User: A lone tryptophan sits on a helix of my target, within the site that an antibody Fv is meant to cover. The target is a primosomal replication protein PriB/PriC domain protein from Xanthomonadaceae.

Target sequence: MPTPAQTMLEMYLAAEAAVLQGQSFRMGERQLNRADLAEIRAGRREWEAKVNMQARGGGRVSVSLADFRERE

Starting Fv: VH: QVQLVQSGAEVKKPGASVKVSCKAFGYSFRMFAIHWVRQAPGQGLEWVGWIIPYDGETRYAQKFQGRVTMTRDTSISTAYMELSRLRSDDTAVYYCARDPYQPDFHYLDYWGQGTMVTVSS VL: DIQMTQSPSSVSASVGDRVTIACQASQSISDKLNWYQQRPGKAPQLLIYKANYLESGVPSRFSGSGSGTDFTLTINSLQPEDFATYYCQQYDSKPFTFGGGTKLEIK

The two are predicted to dock like this:
Amino acid sequence: MPTPAQTMLEMYLAAEAAVLQGQSFRMGERQLNRADLAEIRAGRREWEAKVNMQARGGGRVSVSLADFRERE
Amino acid sequence: QVQLVQSGAEVKKPGASVKVSCKAFGYSFRMFAIHWVRQAPGQGLEWVGWIIPYDGETRYAQKFQGRVTMTRDTSISTAYMELSRLRSDDTAVYYCARDPYQPDFHYLDYWGQGTMVTVSS
Amino acid sequence: DIQMTQSPSSVSASVGDRVTIACQASQSISDKLNWYQQRPGKAPQLLIYKANYLESGVPSRFSGSGSGTDFTLTINSLQPEDFATYYCQQYDSKPFTFGGGTKLEIK
């Protein structure tokens, strides 16, 4: 099952794709459109970073947290 | 970095109003919900309500309905909570907090530092 | 409104102990429960969301479990920095109510 962070990333990816095709996208109670593209991309990047950190730090047995933190 | 910075402490008399601000940094302000949560001295956390900065929609806990108004100014990434007809049991620290805002996922991942509101005669 | 009952209201424990904190909802909330840690004089911080997912940066000695009405937060091998008050919060329906808190003190 996808994590909450993966679910959020998937939703922002879908929103980005939809508005780039000239469609609108419902995200929760918001109706997003092409004018929201910059904010959609910013949200996608935030959630992409969270998913990537989870894959490195939370799911990798051989990767130390010290290595991870030095990249911040 | 994501950060929420709140306005400073307030001292008010009973019957007055207070307006607390919460300025957001480091994220797309319109894409997340803002919750307001208060904590009376030595007490637990109490949910006051939320605002959706995208369209300004609000929901308030019933005990605050009619006394609280939540607004926002998206041009300066700032949310506001105004509480009117203050009484001594409104003395509390008031926090704003960010929520990713999805139907199935509501959690408060970043919090402001809190604003102490003291109501005394 | 959904009532969230935490127990115990306070607990004294030693470094290295295993501590379990309970949270009970007045009706089923499925897995829609968060845990927050609040250190003295600080804002709360998200610890666990959706019953058992650890927030980024939270040590693995913390875990959450449960669904429906009964939930637990477990701290394995208590550390000095874990002295704090812990709150559960449901998000199944508004208002998104909190439990009364559990204060964890060093013995």

How should I read the effects of swaps in this antibody?

Expert: Every structure and binding effect here comes from a prediction model, so treat each as a plausible estimate that nobody has measured. Each candidate is compared with the template, meaning the best design so far. Numbering is sequential along each chain.

User: What does alanine in place of heavy-chain Ser28 do?

Expert: Predicted affinity is higher, and this candidate becomes the template. Both residues rest against target Glu39 from CDR-H1, so the hydroxyl seems dispensable. Elsewhere, heavy-chain Phe105 loses touch with target Thr7. The contacts offer no clear reason for the gain.

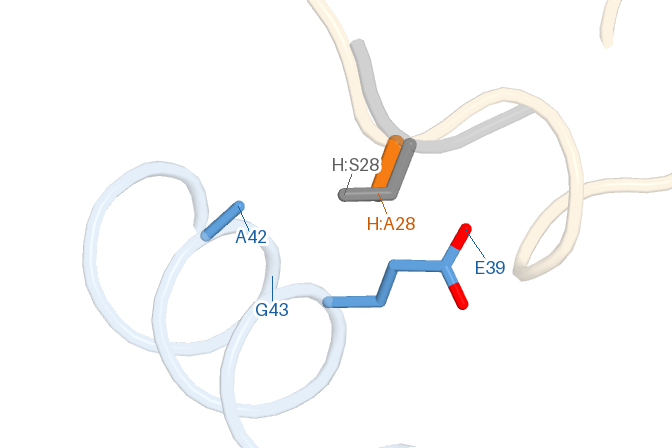
Alanine (orange) in place of heavy-chain Ser28 (gray), with target Glu39, Ala42 and Gly43 in blue. The close-ups each come from a single predicted structure, whose polar contacts are dashed; the text goes by what most predictions agree on, which may be fewer bonds.

User: And leucine in place of heavy-chain Arg30?

Expert: The swap is predicted to be tolerated, with no real change, and the template keeps arginine. That CDR-H1 arginine forms salt bridges with target Asp36 and Glu39, whereas leucine only grazes target Arg30 and Glu39. The pose shifts, and heavy-chain Pro103 leaves target Gly28. The bridges may add little overall, as often happens when water competes for charged groups.

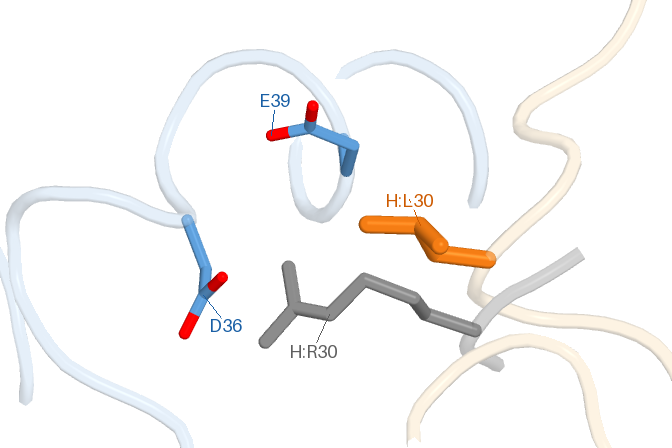
Leucine in place of heavy-chain Arg30, beside target Asp36 and Glu39.

User: What about tyrosine in place of heavy-chain Met31?

Expert: This candidate is far less likely to bind, by the model. Methionine nestles among target Tyr12, Leu32 and Glu39, while its backbone hydrogen-bonds to target Arg30. With tyrosine, no reliable pose emerges. Perhaps a rigid ring with a polar tip cannot fit where the flexible methionine does.

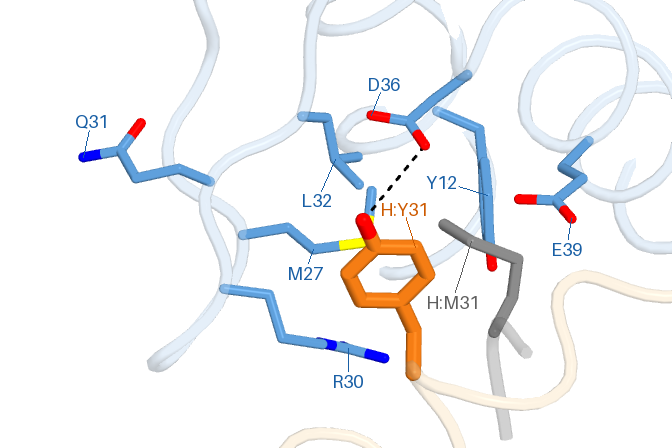
Tyrosine in place of heavy-chain Met31, with target residues including Tyr12, Arg30, Leu32 and Glu39.

User: How does tyrosine in place of heavy-chain Phe32 fare?

Expert: Predicted binding is stronger, and the swap joins the template. Phenylalanine at this CDR-H1 position only brushes the target. Tyrosine hydrogen-bonds to target Glu46 and Trp47, the lone tryptophan, and also leans on that tryptophan. The added hydroxyl plausibly anchors a loosely held ring.

Elsewhere, heavy-chain Tyr54 settles against target Asp36 and heavy-chain Pro103 against target Met11. Target Lys50 loses both its salt bridge with heavy-chain Asp109 and its closeness to the like-charged heavy-chain Arg98.

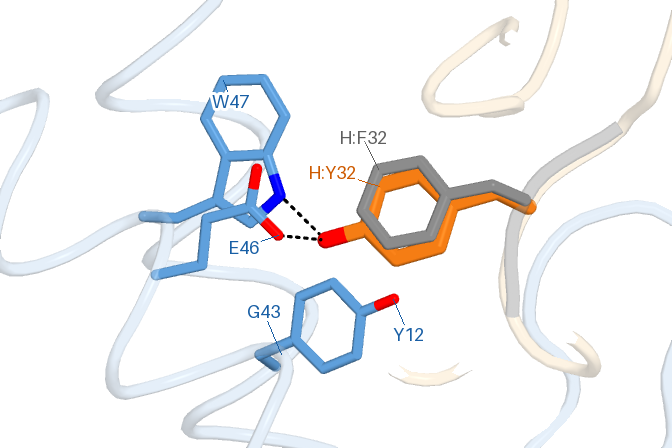
Tyrosine in place of heavy-chain Phe32, facing target Tyr12, Gly43, Glu46 and Trp47.

User: Suppose we put glutamine in place of heavy-chain Tyr32?

Expert: Predicted affinity is much lower. The hydrogen bonds to target Glu46 and Trp47 disappear along with the ring packing, and heavy-chain Glu57 comes near the similarly negative target Glu29. Glutamine can form hydrogen bonds, but it probably lacks the reach and rigidity to make these.

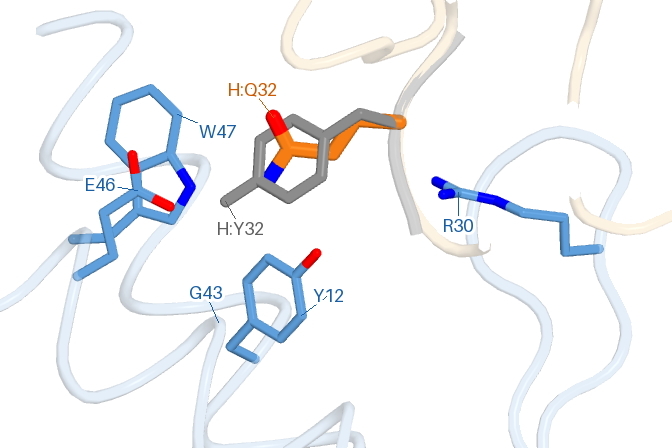
Glutamine in place of heavy-chain Tyr32, with target Tyr12, Arg30, Glu46 and Trp47.

User: What happens with glutamate in place of heavy-chain Pro100?

Expert: It is predicted to be severely damaging. Proline in CDR-H3 lies against target Trp47, a pairing that suits its compact nonpolar ring. The glutamate candidate cannot be placed with confidence, so any explanation is tentative: it may loosen the loop while bringing a charge to a nonpolar surface.

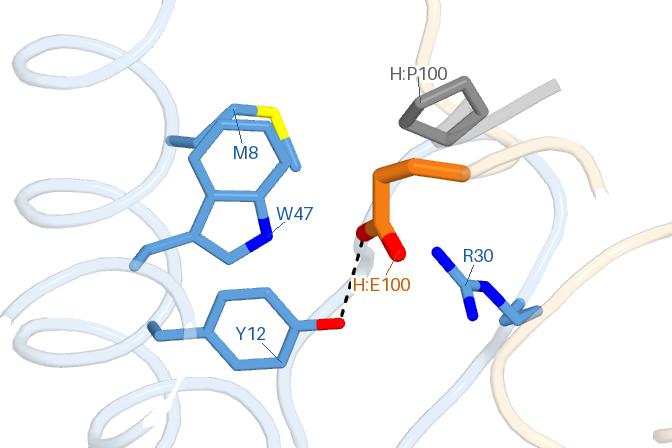
Glutamate in place of heavy-chain Pro100, near target Met8, Tyr12, Arg30 and Trp47.

User: And tryptophan in place of heavy-chain Tyr101?

Expert: That is computed to be unfavorable, so tyrosine stays. Both CDR-H3 residues press against target Arg30 and hydrogen-bond to it through the backbone. Tryptophan also reaches target Glu29, but heavy-chain Glu57 ends up close to that same acid. Repulsion or the extra bulk might outweigh the added contact.

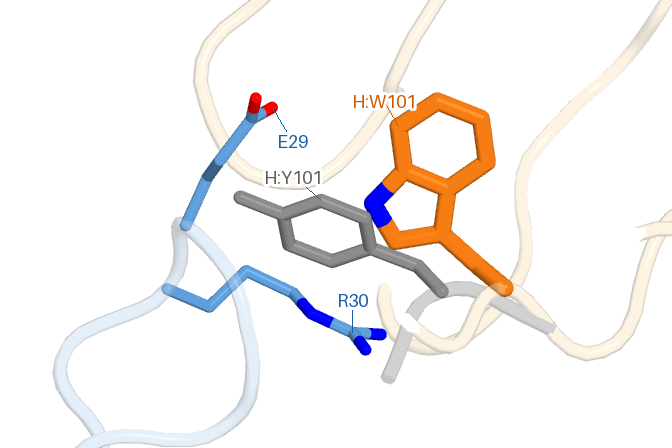
Tryptophan in place of heavy-chain Tyr101, alongside target Glu29 and Arg30.

User: What does phenylalanine in place of heavy-chain Met31 give?

Expert: Weaker predicted binding. The ring keeps methionine's contacts and adds target Ile40, and heavy-chain Asp109 regains its bridge to target Lys50. However, heavy-chain Tyr54 loses its hold on target Asp36, heavy-chain Arg30 stops packing against target Glu39, and heavy-chain Glu57 nears target Glu29. The ring appears to fit at its neighbors' expense, and methionine stays.

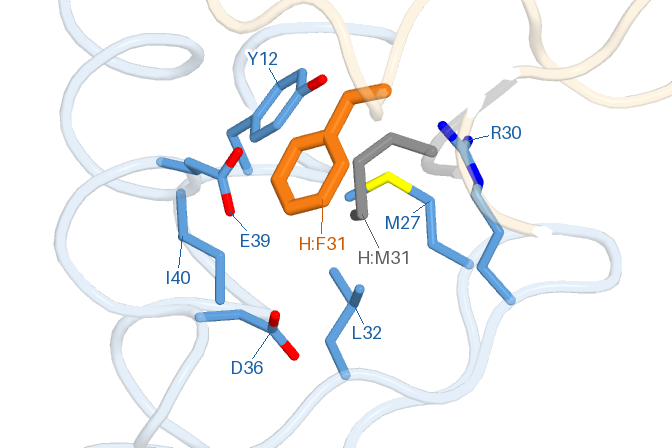
Phenylalanine in place of heavy-chain Met31, with target residues including Tyr12, Leu32, Asp36, Glu39 and Ile40.

User: How about histidine in place of heavy-chain Tyr32?

Expert: By the model, this candidate is less likely to bind. Histidine merely skims target Glu46 and Trp47, where tyrosine forms hydrogen bonds, and heavy-chain Gln102 loses contact with target Met11. Although aromatic and polar, histidine is presumably too short to span the gap.

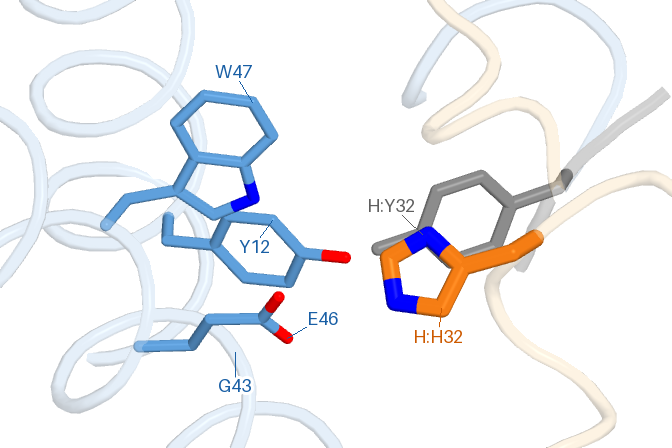
Histidine in place of heavy-chain Tyr32, with target Tyr12, Gly43, Glu46 and Trp47.

User: What about arginine in place of heavy-chain Tyr54?

Expert: The swap is predicted to be advantageous and is carried forward. From CDR-H2, arginine preserves tyrosine's packing against target Arg30 and its hydrogen bond to the backbone of target Gln31. The hydrogen bond to target Asp36 becomes a salt bridge, which likely accounts for the gain.

Some contacts go: this position no longer touches target Leu32, heavy-chain Gln102 leaves target Met11, and light-chain Tyr49 loses a hydrogen bond to target Gln54.

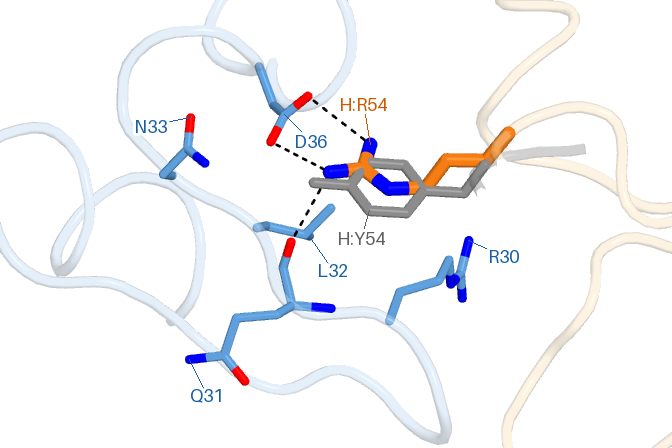
Arginine in place of heavy-chain Tyr54, beside target Arg30, Gln31, Leu32, Asn33 and Asp36.

User: And phenylalanine in place of heavy-chain Tyr32, on this template?

Expert: Predicted binding is far weaker, so tyrosine remains. Going back to the starting residue removes the hydrogen bond to target Glu46. The pose moves, and heavy-chain Gln102 loses its hydrogen bond to the backbone of target Pro4, though light-chain Tyr49 recovers its bond to target Gln54. The two side chains differ only by a hydroxyl, which points to that group as the anchor.

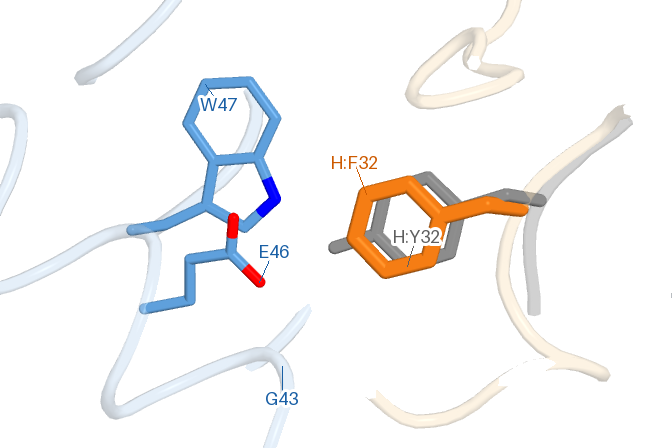
Phenylalanine in place of heavy-chain Tyr32, facing target Gly43, Glu46 and Trp47.

User: What does tyrosine in place of light-chain Lys50 do?

Expert: Predicted affinity is essentially unchanged, and the template stands. The CDR-L2 lysine only glances off target Pro4, and tyrosine finds no consistent partner. This position seems too peripheral for the swap to matter.

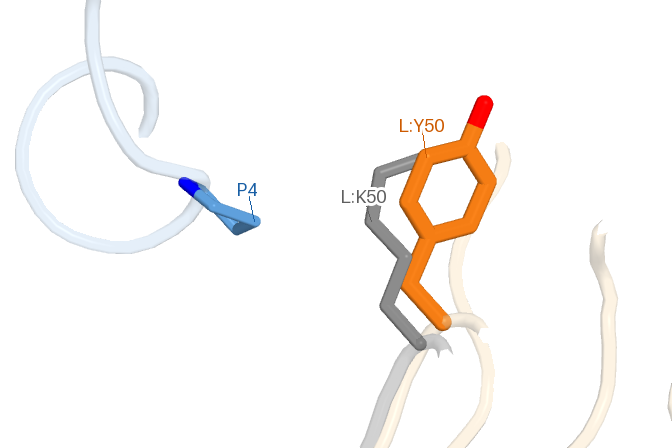
Tyrosine in place of light-chain Lys50, near target Pro4.

User: How does serine in place of heavy-chain Asp109 fare?

Expert: It is computed to be unfavorable. This CDR-H3 aspartate sits near target Glu46, and serine makes no lasting target contact, so simple charge reasoning would suggest a benefit. Yet the pose shifts, and heavy-chain Gln102 loses its bond to the backbone of target Pro4, while heavy-chain Tyr101 gains one to target Glu29. The aspartate's own contacts do not explain the result; it may help shape the loop.

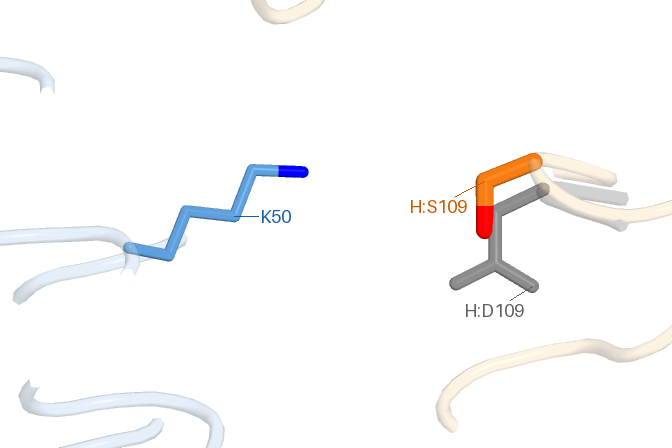
Serine in place of heavy-chain Asp109, shown with target Lys50.

User: And isoleucine in place of heavy-chain Phe105?

Expert: The model makes this candidate more likely to bind, and it becomes the template. Either side chain rests on target Pro4 from CDR-H3, but with isoleucine, heavy-chain Gln102 regains its contact with target Met11. A smaller nonpolar group may let the loop sit more snugly on that helix.

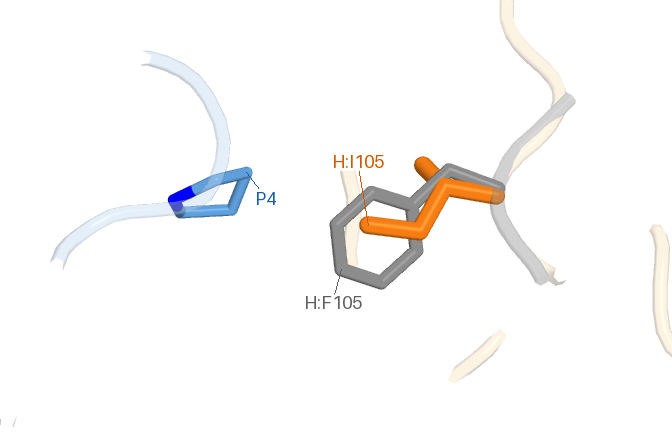
Isoleucine in place of heavy-chain Phe105, beside target Pro4.

User: What does tyrosine in place of heavy-chain Met31 do in this background?

Expert: Again it is predicted to be highly damaging. Methionine still lies among target Tyr12, Leu32 and Glu39, while tyrosine yields no dependable pose. Since phenylalanine costs less on an earlier template, the hydroxyl may compound a problem of bulk.

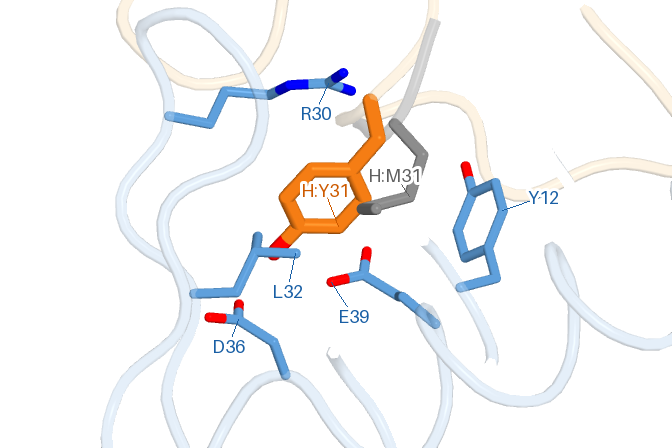
Tyrosine in place of heavy-chain Met31, laid onto the template's pose, with target Tyr12, Arg30, Leu32, Asp36 and Glu39.

User: What about isoleucine in place of heavy-chain Pro100?

Expert: Predicted affinity is far lower. Isoleucine still touches target Trp47, but heavy-chain Arg30 loses its bridge to target Asp36, and heavy-chain Gln102 no longer packs against target Pro4. With both a charged and a nonpolar replacement faring badly, proline's shape and backbone constraint are probably what count.

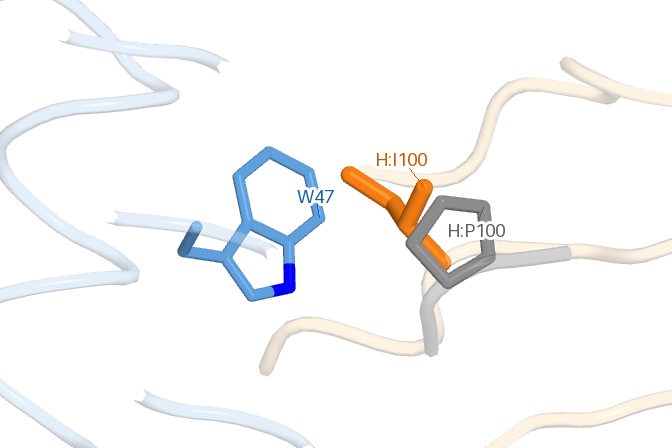
Isoleucine in place of heavy-chain Pro100, next to target Trp47.

User: And phenylalanine in place of heavy-chain Gln102?

Expert: Predicted binding is weaker, so glutamine stays. From CDR-H3, it lies along target Pro4, Met8 and Met11 and hydrogen-bonds to that proline's backbone. Phenylalanine keeps both methionines and adds target Thr7, but gives up target Pro4, which light-chain Lys50 now rests against. The new packing apparently cannot replace the amide's hydrogen bond.

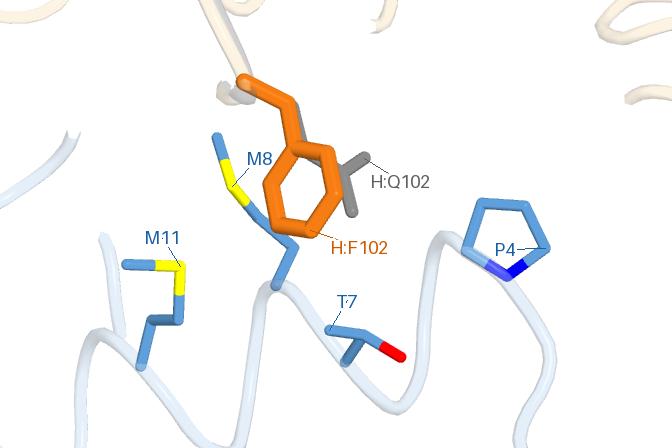
Phenylalanine in place of heavy-chain Gln102, with target Pro4, Thr7, Met8 and Met11.

User: Which design comes out best overall?

Expert: The one whose heavy chain carries alanine in place of Ser28, tyrosine in place of Phe32, arginine in place of Tyr54 and isoleucine in place of Phe105. Its predicted binding is far stronger than that of the starting Fv, and its interface is modelled with confidence.

Its sequence: VH: QVQLVQSGAEVKKPGASVKVSCKAFGYAFRMYAIHWVRQAPGQGLEWVGWIIPRDGETRYAQKFQGRVTMTRDTSISTAYMELSRLRSDDTAVYYCARDPYQPDIHYLDYWGQGTMVTVSS VL: DIQMTQSPSSVSASVGDRVTIACQASQSISDKLNWYQQRPGKAPQLLIYKANYLESGVPSRFSGSGSGTDFTLTINSLQPEDFATYYCQQYDSKPFTFGGGTKLEIK

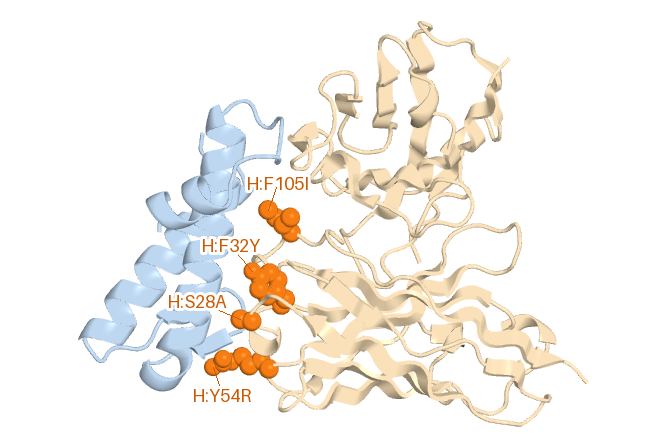
The whole final complex, with the target in pale blue, the antibody in pale orange and the side chains that differ from the start as orange spheres.

User: So what does this target want from a binder?

Expert: The predictions favor an interface built around target Trp47, with heavy-chain Pro100 lying against it and heavy-chain Tyr32 hydrogen-bonding to it and to target Glu46. They also favor flexible heavy-chain Met31 among target Tyr12, Leu32 and Glu39, and heavy-chain Tyr101 along target Arg30. Heavy-chain Arg54 supplies a long, positive side chain for target Asp36. On the target's first helix, the preference is for the amide of heavy-chain Gln102 and the modest nonpolar bulk of heavy-chain Ile105. Alanine is preferred to serine at heavy-chain position 28, while heavy-chain Arg30 and light-chain Lys50 each tolerate the one swap tried.

In the heavy chain, the predictions argue against aromatic rings at positions 31 and 102, a larger ring at 101, anything at 32 that lacks tyrosine's far-reaching hydroxyl, and giving up Pro100 or Asp109, which may hold CDR-H3 in shape.